# A minibinder for orotidine 5'-phosphate decarboxylase

The surface that the binder covered on this gammaproteobacterial orotidine 5'-phosphate decarboxylase comprised a largely hydrophobic helical patch, an exposed strand edge, and a further helix and loop near the N-terminus. All structures and binding effects described here were computed rather than measured.

Target sequence: MKTKKVHSILHNVIDPSSCRLKIGKEMFTRFGPQFVTQLQQQGFDIFLDLKFHDIPNTVARAVAAAADLGVWMVNVHASGGSRMMRAAKESLSSFGKEAPLLTAVTVLTSMDQSDLH

Starting binder, 89 residues: MKKLLKVLKEIAKELGEAGELLARIYEIAIKINPSAFDEPNFTFPAELTFKKTPDRYIKIRFGDGKVRVEVFYADPNNPRTEIFEYLLN

Computed backbone of the complex, before any changes:
């Protein structure tokens, strides 16, 4: 299997508003919320990929905090159950159109099988 | 630190617009937490997707004395991954 190099790959990607940046636990821990807000000021849409998983009230407060940052998308673990996921969704009700997308991650396969998805 | 910015400018010349976006992301990160870049085994895992070509995404990692850029194409007619590495020396 041959790996192509460099010149054919990254056409027409200058405008941050044309792309989305995923920020996970390590990036968020090291650079914090001001990294998120400054990137958004540059035009990036931010997917805050922290996969919240805790008791319902804690997750609701975390999701609301992400909404306060103005992120495009935030997620939780589906394994946290319906009460947690409902609390998370309800925490966004006051944000209206400014609310992030809220998704739930399922753990059907381990990341060591990540080649399958 | 000055070595990484120099490499990112060289990447911008070779990768074009994507290299410029990488440089912008890095400049923000290093202003916020410069000491993170001094830690051993630090990586800067950034993942970009594009609104016009959602079947293509880019993973970028700084670390181990290099910048590694992986471009994934999920095009069903020609699925592939391309890997680029640049030394930070």
């Amino acid at each position: 299997m041959k790996t192509k190099k460099v010149h054919s790959i990254l056409h027409n990607v200058i405008d941050p508003s044309s792309c989305r940046l995923k920020i996970g636990k390590e990036m968020f821990t090291r650079f914090g919320p001001q990294f998120v807000t400054q990137l958004q000021q540059q035009g990036f849409d931010i997917f805050l990929d922290l996969k919240f998983h805790d008791i319902p009230n804690t997750v609701a407060r975390a999701v609301a905090a992400a909404a306060d940052l103005g992120v495009w998308m935030v997620n939780v673990h589906a394994s946290g159950g319906s009460r947690m996921m409902r609390a998370a969704k309800e925490s966004l009700s006051s944000f209206g159109k400014e609310a992030p997308l809220l998704t739930a991650v399922t753990v059907l396969t381990s990341m060591d099988q990540s080649d399958l998805h | 630190m000055k070595k990484l910015l120099k490499v990112l400018k060289e990447i911008a010349k070779e990768l074009g617009e994507a290299g410029e976006l990488l440089a912008r992301i890095y400049e923000i990160a290093i202003k916020i937490n410069p000491s993170a870049f001094d830690e051993p085994n630090f990586t800067f895992p950034a993942e970009l997707t594009f609104k016009k070509t959602p079947d293509r995404y880019i993973k970028i990692r700084f670390g181990d004395g290099k910048v590694r850029v992986e471009v994934f194409y999920a095009d069903p007619n020609n699925p592939r991954t391309e890997i680029f590495e640049y030394l930070l020396n």

The binder's second helix lay across target Phe31, Phe35 and Leu39, while its first strand paired with the target's strand at Arg20 and Lys22. Each variant carried one new binder mutation and was compared with the template, the best design up to that point.

## The binder's first two helices

For p.Ala29Arg, predicted affinity was severely compromised. Ala29, in the second helix, had rested against target Phe31 and Phe35. The arginine variant could not be placed reliably, so its contacts were unknown, but a long, charged side chain probably could not fit where a methyl group had met two rings.

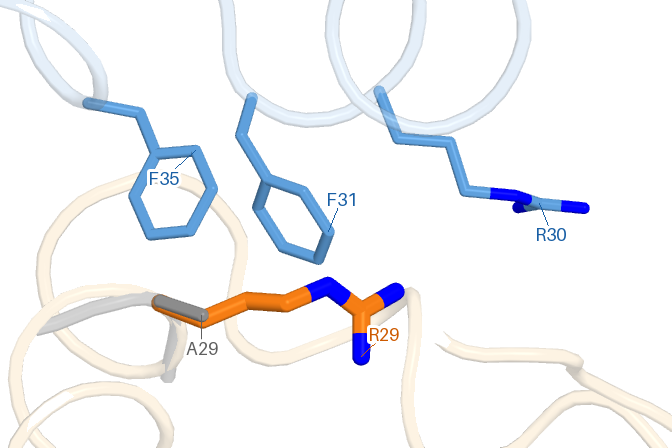
The p.Ala29Arg variant laid onto the earlier pose near target Arg30, Phe31 and Phe35, with the old side chain gray, the new one orange and target residues blue. The close-ups each come from a single predicted structure, whose polar contacts are dashed; the description keeps to bonds found in a majority of the models.

The p.Glu14Arg variant's modelled grip was about as tight as before. Glu14, in the first helix, had only grazed target His7, and arginine found no lasting partner. This peripheral site tolerated charge reversal, although binder contacts with target Leu10 and Val13 lapsed.

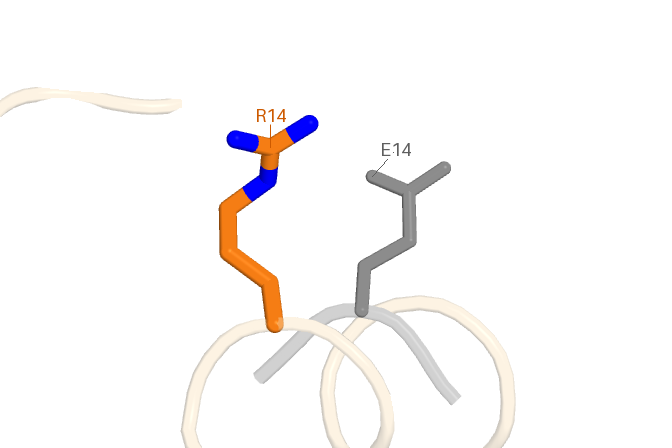
The site of p.Glu14Arg, with the old binder laid onto the new pose and no target residue close enough to draw.

The p.Glu20Leu variant was predicted to associate more readily and became the template. Glu20, in the second helix, had made no stable contact, whereas leucine packed against target Ile14, a suitable nonpolar partner. The binder also shifted: its Glu17 hydrogen-bonded to the backbone of target Asp15, its Arg24 to target Gln42, and its Leu21 reached target Cys19, while contacts with target Leu10 and Val13 were lost. The gain may have come from the new packing, the repositioning or both.

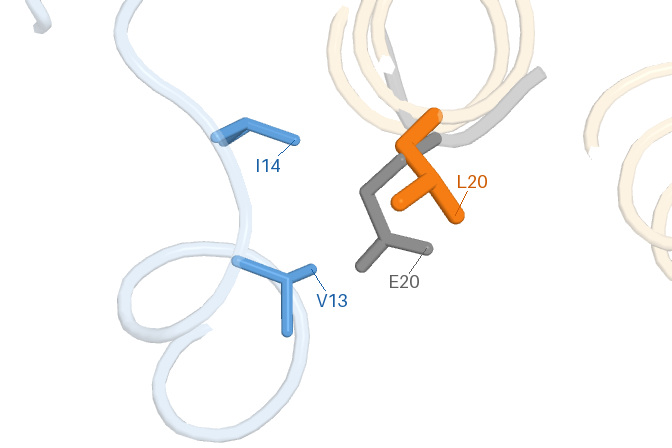
The site of p.Glu20Leu beside target Val13 and Ile14, with the old binder laid onto the new pose.

With p.Ile32Gln, computed affinity fell sharply. Ile32, late in the second helix, had packed against target Phe31, Gln34, Phe35 and Gln38. Glutamine hydrogen-bonded to Gln38 but no longer reached Phe31, and other second-helix contacts with target Phe35 and Leu39 lapsed. A polar bond was apparently a poor exchange for covering the aromatic patch.

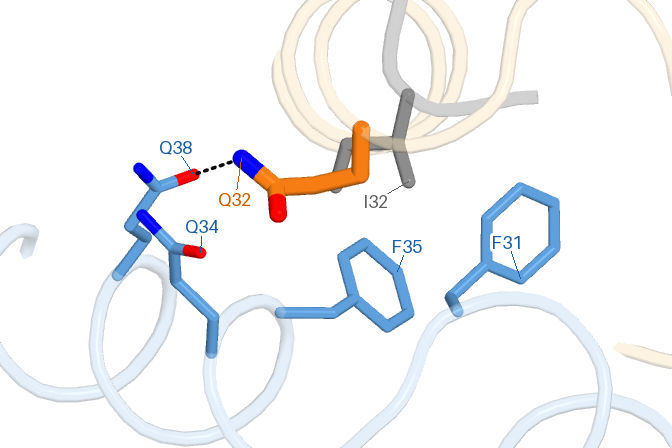
The site of p.Ile32Gln among target Phe31, Gln34, Phe35 and Gln38.

The p.Tyr26Phe variant had a tighter predicted grip and became the template, retaining Leu20. Neither ring at this second-helix position made steady contact with the target, so removing the hydroxyl presumably acted indirectly, perhaps through the binder's internal packing. In the shifted pose, binder Glu17, Phe42 and Leu48 gained contacts with target Val13, Met27 and Cys19, respectively. Some contacts disappeared, including that between binder Leu20 and target Ile14.

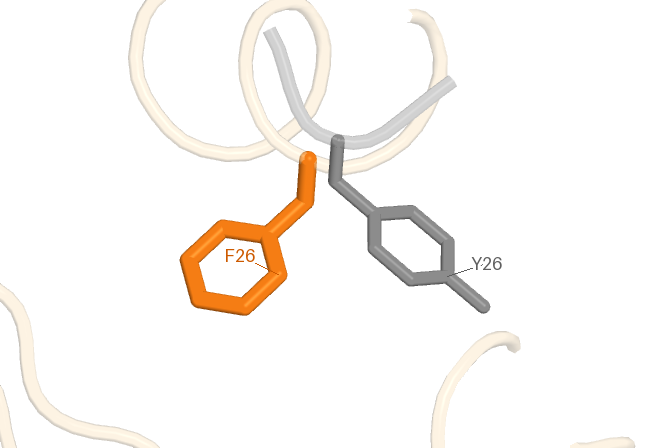
The site of p.Tyr26Phe, with the old binder laid onto the new pose and no target residue close enough to draw.

## The hydrophobic face and its surroundings

The p.Arg61Val variant was expected to associate less readily than the template. Neither residue at this second-strand position engaged the target steadily. Binder Phe42, Pro45 and Leu48 lost some packing while binder Phe44 gained some, but these indirect changes gave no clear explanation.

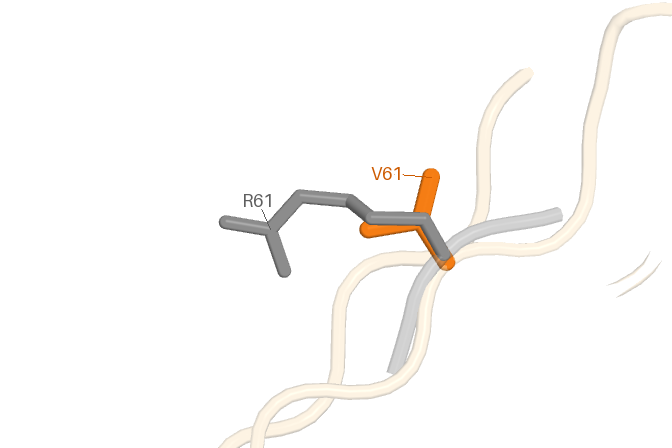
The site of p.Arg61Val, with the old binder laid onto the new pose and no target residue close enough to draw.

For p.Phe42Val, predicted affinity was greatly reduced. From the loop preceding the binder's first strand, Phe42 had spanned target Glu26, Met27, Arg30 and Phe31. Valine retained only Arg30, and binder Pro45 also lost target Met27. The short side chain probably could not replace the ring's broad surface.

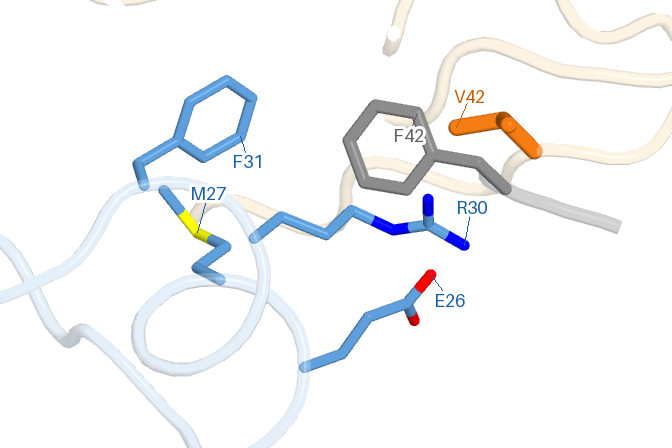
The site of p.Phe42Val near target Glu26, Met27, Arg30 and Phe31.

The modelled grip of p.Leu21Gly was looser. Binder Leu21, in the second helix, had nestled against target Val13, Pro16 and Phe44. Glycine scarcely reached Phe44, the pose shifted, and binder Leu48 lost target Cys19 and Phe44. Removing the side chain likely left this hydrophobic site unfilled.

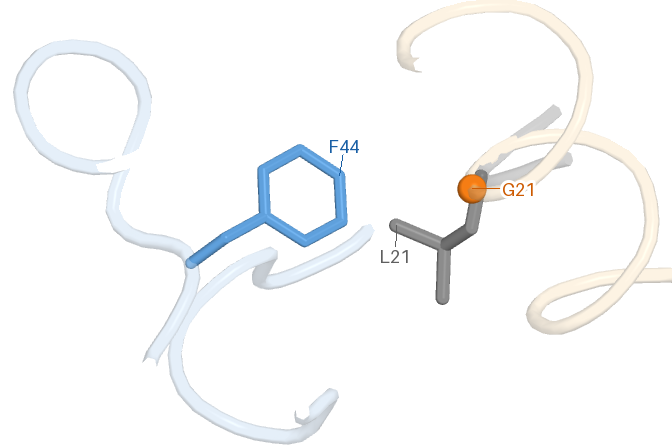
The site of p.Leu21Gly near target Phe44, with the old binder laid onto the new pose.

The p.Ile32Val variant was predicted to bind less readily. Valine preserved the second helix's packing against target Phe31 and Phe35 but fell short of Gln34 and Gln38. The penalty was milder than with glutamine, suggesting that nonpolar character mattered most and that isoleucine's extra reach also helped.

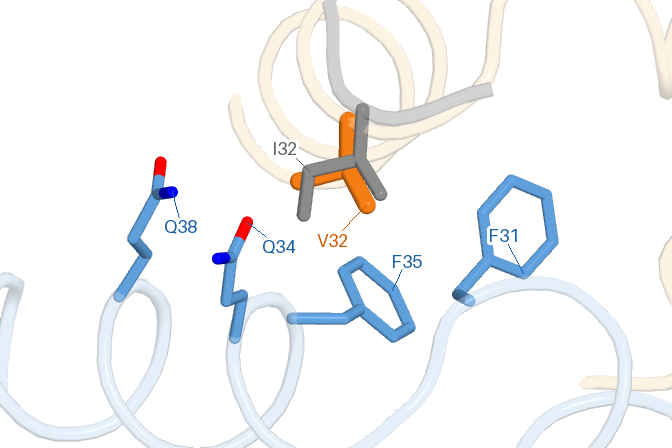
The site of p.Ile32Val among target Phe31, Gln34, Phe35 and Gln38.

Computed affinity was compromised by p.Leu21Asn. Asparagine touched target Cys19 and Phe44 but gave up leucine's contacts with Val13 and Pro16. Together with the glycine result, this suggested that the site needed both bulk and hydrophobicity.

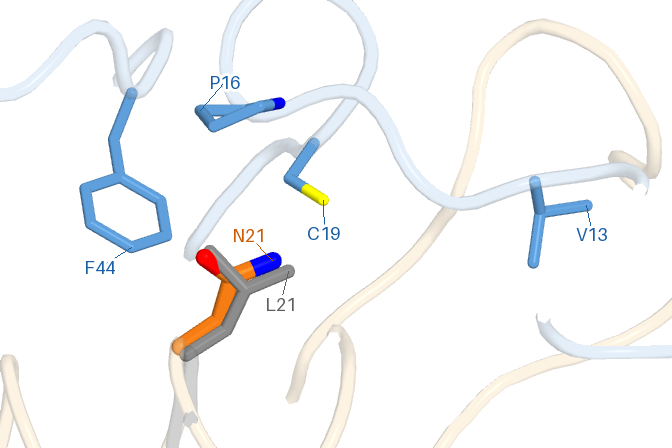
The site of p.Leu21Asn among target Val13, Pro16, Cys19 and Phe44.

## The strand pairing and flanking loops

The p.Lys51Arg variant's predicted grip was essentially unchanged. Lys51, just beyond the first strand, had formed a salt bridge with target Asp45 and a hydrogen bond to the backbone of target Ser17. Arginine lost both and brought its charge near target Arg20, but kept the backbone pairing with target Ser18 and the packing on Ser18 and Arg20. Those retained contacts may have mattered more. Lysine stayed in the template.

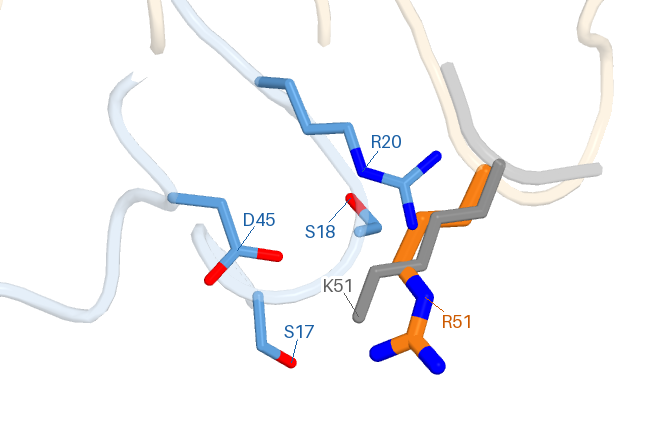
The site of p.Lys51Arg near target Ser17, Ser18, Arg20 and Asp45, with the old binder laid onto the new pose.

The p.Leu48Arg variant was expected to associate far less readily. Leu48, on the first strand, had packed against target Cys19, Leu21 and Phe44. Arginine only brushed target Arg20 and Leu21, the binder shifted, and its Pro45 lost target Glu26 and Met27. This nonpolar recess probably could not accommodate a long, charged group.

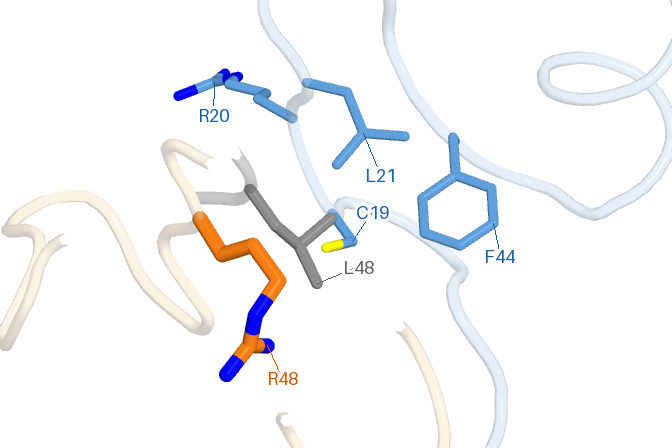
The site of p.Leu48Arg near target Cys19, Arg20, Leu21 and Phe44.

For p.Phe42Ile, predicted affinity dropped steeply. Like valine, isoleucine in this loop kept target Arg30 but lost Glu26, Met27 and Phe31. A larger aliphatic group was no remedy, implying that shape mattered as well as hydrophobicity.

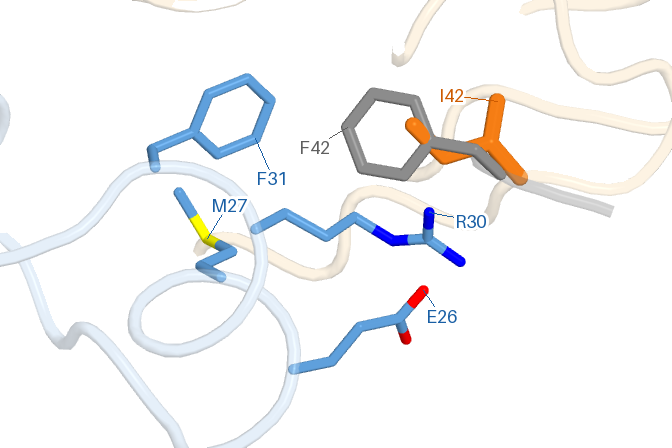
The site of p.Phe42Ile near target Glu26, Met27, Arg30 and Phe31.

The p.Ala36Gly variant held the target more loosely in the model. Ala36, in the third helix, had touched target Phe31. Glycine made no steady contact, and in the shifted pose binder Phe42 lost target Met27. Both the missing methyl group and a more flexible helix could have contributed.

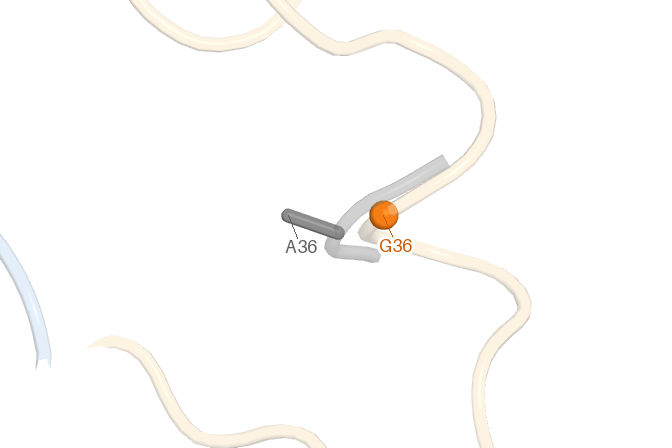
The site of p.Ala36Gly, with the old binder laid onto the new pose and no target residue close enough to draw.

## The N-terminal surface and the aromatic patch

The p.Tyr73Phe variant was predicted to associate about as readily as the template. Both rings packed from the third strand against target Ile9, so the hydroxyl appeared dispensable. Tyrosine was retained.

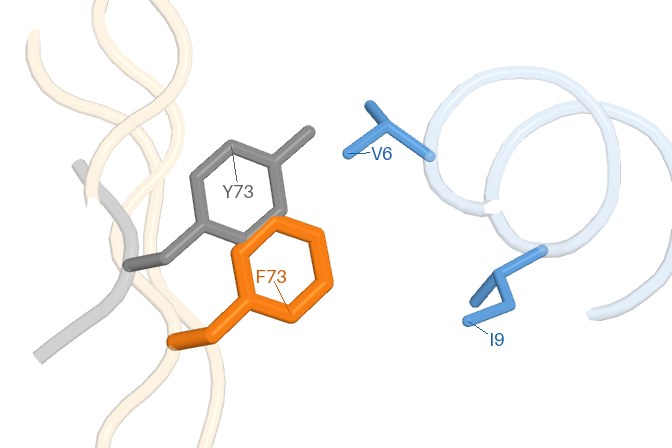
The site of p.Tyr73Phe near target Val6 and Ile9.

With p.Phe42Tyr, computed affinity was severely compromised. Although aromatic, tyrosine also kept only target Arg30, losing Glu26, Met27 and Phe31. Its hydroxyl may have prevented the ring from seating. The three substitutions in this loop position together pointed to a need for a flat, wholly nonpolar ring.

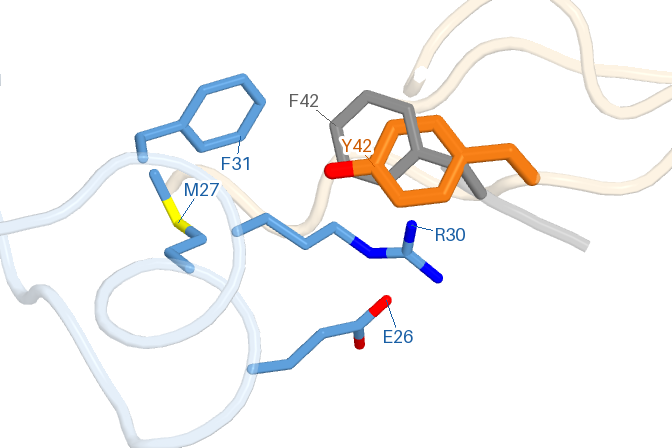
The site of p.Phe42Tyr near target Glu26, Met27, Arg30 and Phe31.

The predicted grip of p.Ala18Val was neither appreciably tighter nor looser. Ala18, early in the second helix, had hardly reached target Leu10, whereas valine packed against Leu10 and Ile14. Binder Pro45 meanwhile lost target Glu26. The added nonpolar contact brought no net benefit, and alanine was kept.

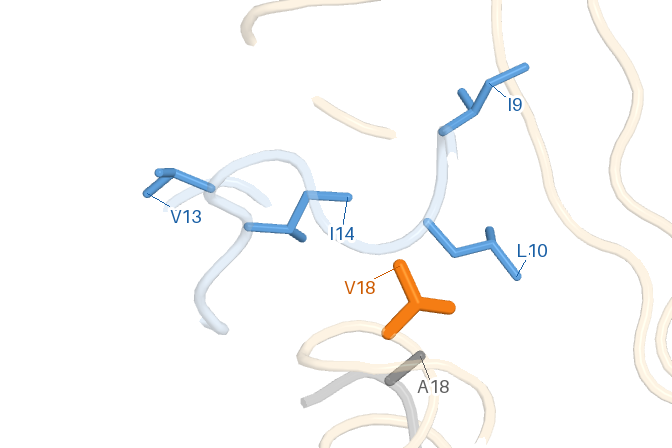
The site of p.Ala18Val near target Ile9, Leu10, Val13 and Ile14.

The p.Glu82Arg variant was expected to associate less readily. Glu82, on the fourth strand, had only skimmed target Ile9, and arginine had no stable target partner. The contacts did not explain the decline, though charge reversal might have disturbed the binder itself.

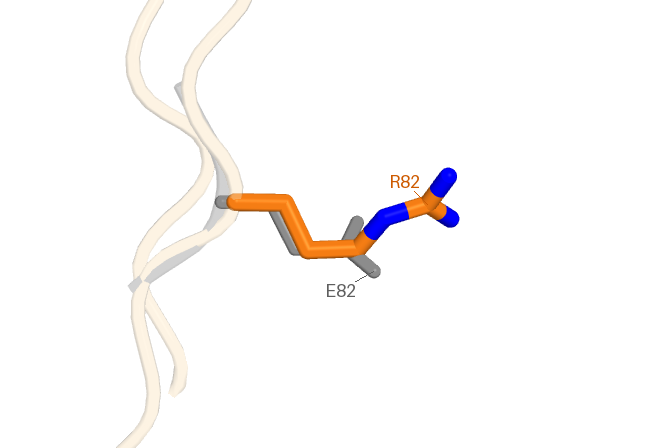
The site of p.Glu82Arg, with the old binder laid onto the new pose and no target residue close enough to draw.

## What the target asks of a binder

The best design was p.Glu20Leu + p.Tyr26Phe. It was predicted to bind far better than the starting binder, with a confidently modelled interface, although neither new side chain made steady target contact in that model.

Final binder: MKKLLKVLKEIAKELGEAGLLLARIFEIAIKINPSAFDEPNFTFPAELTFKKTPDRYIKIRFGDGKVRVEVFYADPNNPRTEIFEYLLN

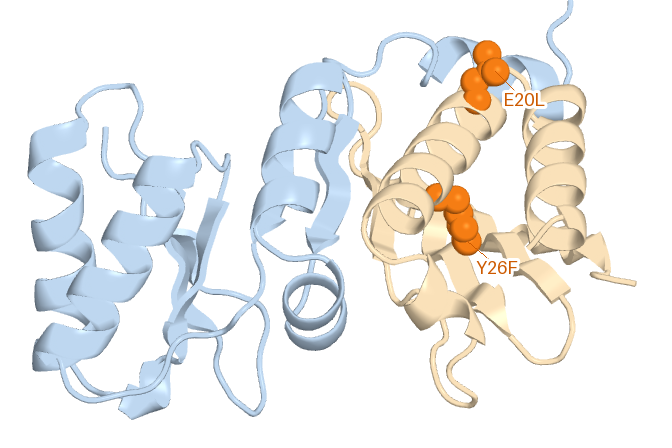
The final complex, with the target pale blue, the binder pale orange and the side chains that differ from the start shown as orange spheres.

The predictions favored closely fitted nonpolar side chains. Around target Phe31, these were binder Phe42, which also covered target Met27, Ile32 with its full reach, and the small Ala29 and Ala36. Around target Phe44, they favored leucine at binder positions 21 and 48. Backbone bonds from binder Glu47, Thr49 and Lys51 to the target's strand edge were present in both the starting and final designs, whereas the salt bridge to target Asp45 appeared expendable.

Away from direct contact, the predictions favored keeping binder Leu20, Phe26, Arg61 and Glu82, while positions 14, 18, 51 and 73 tolerated the substitutions tried. They disfavored putting charged or polar groups into the hydrophobic sites, trimming the side chains that filled them, and replacing binder Phe42, even with tyrosine.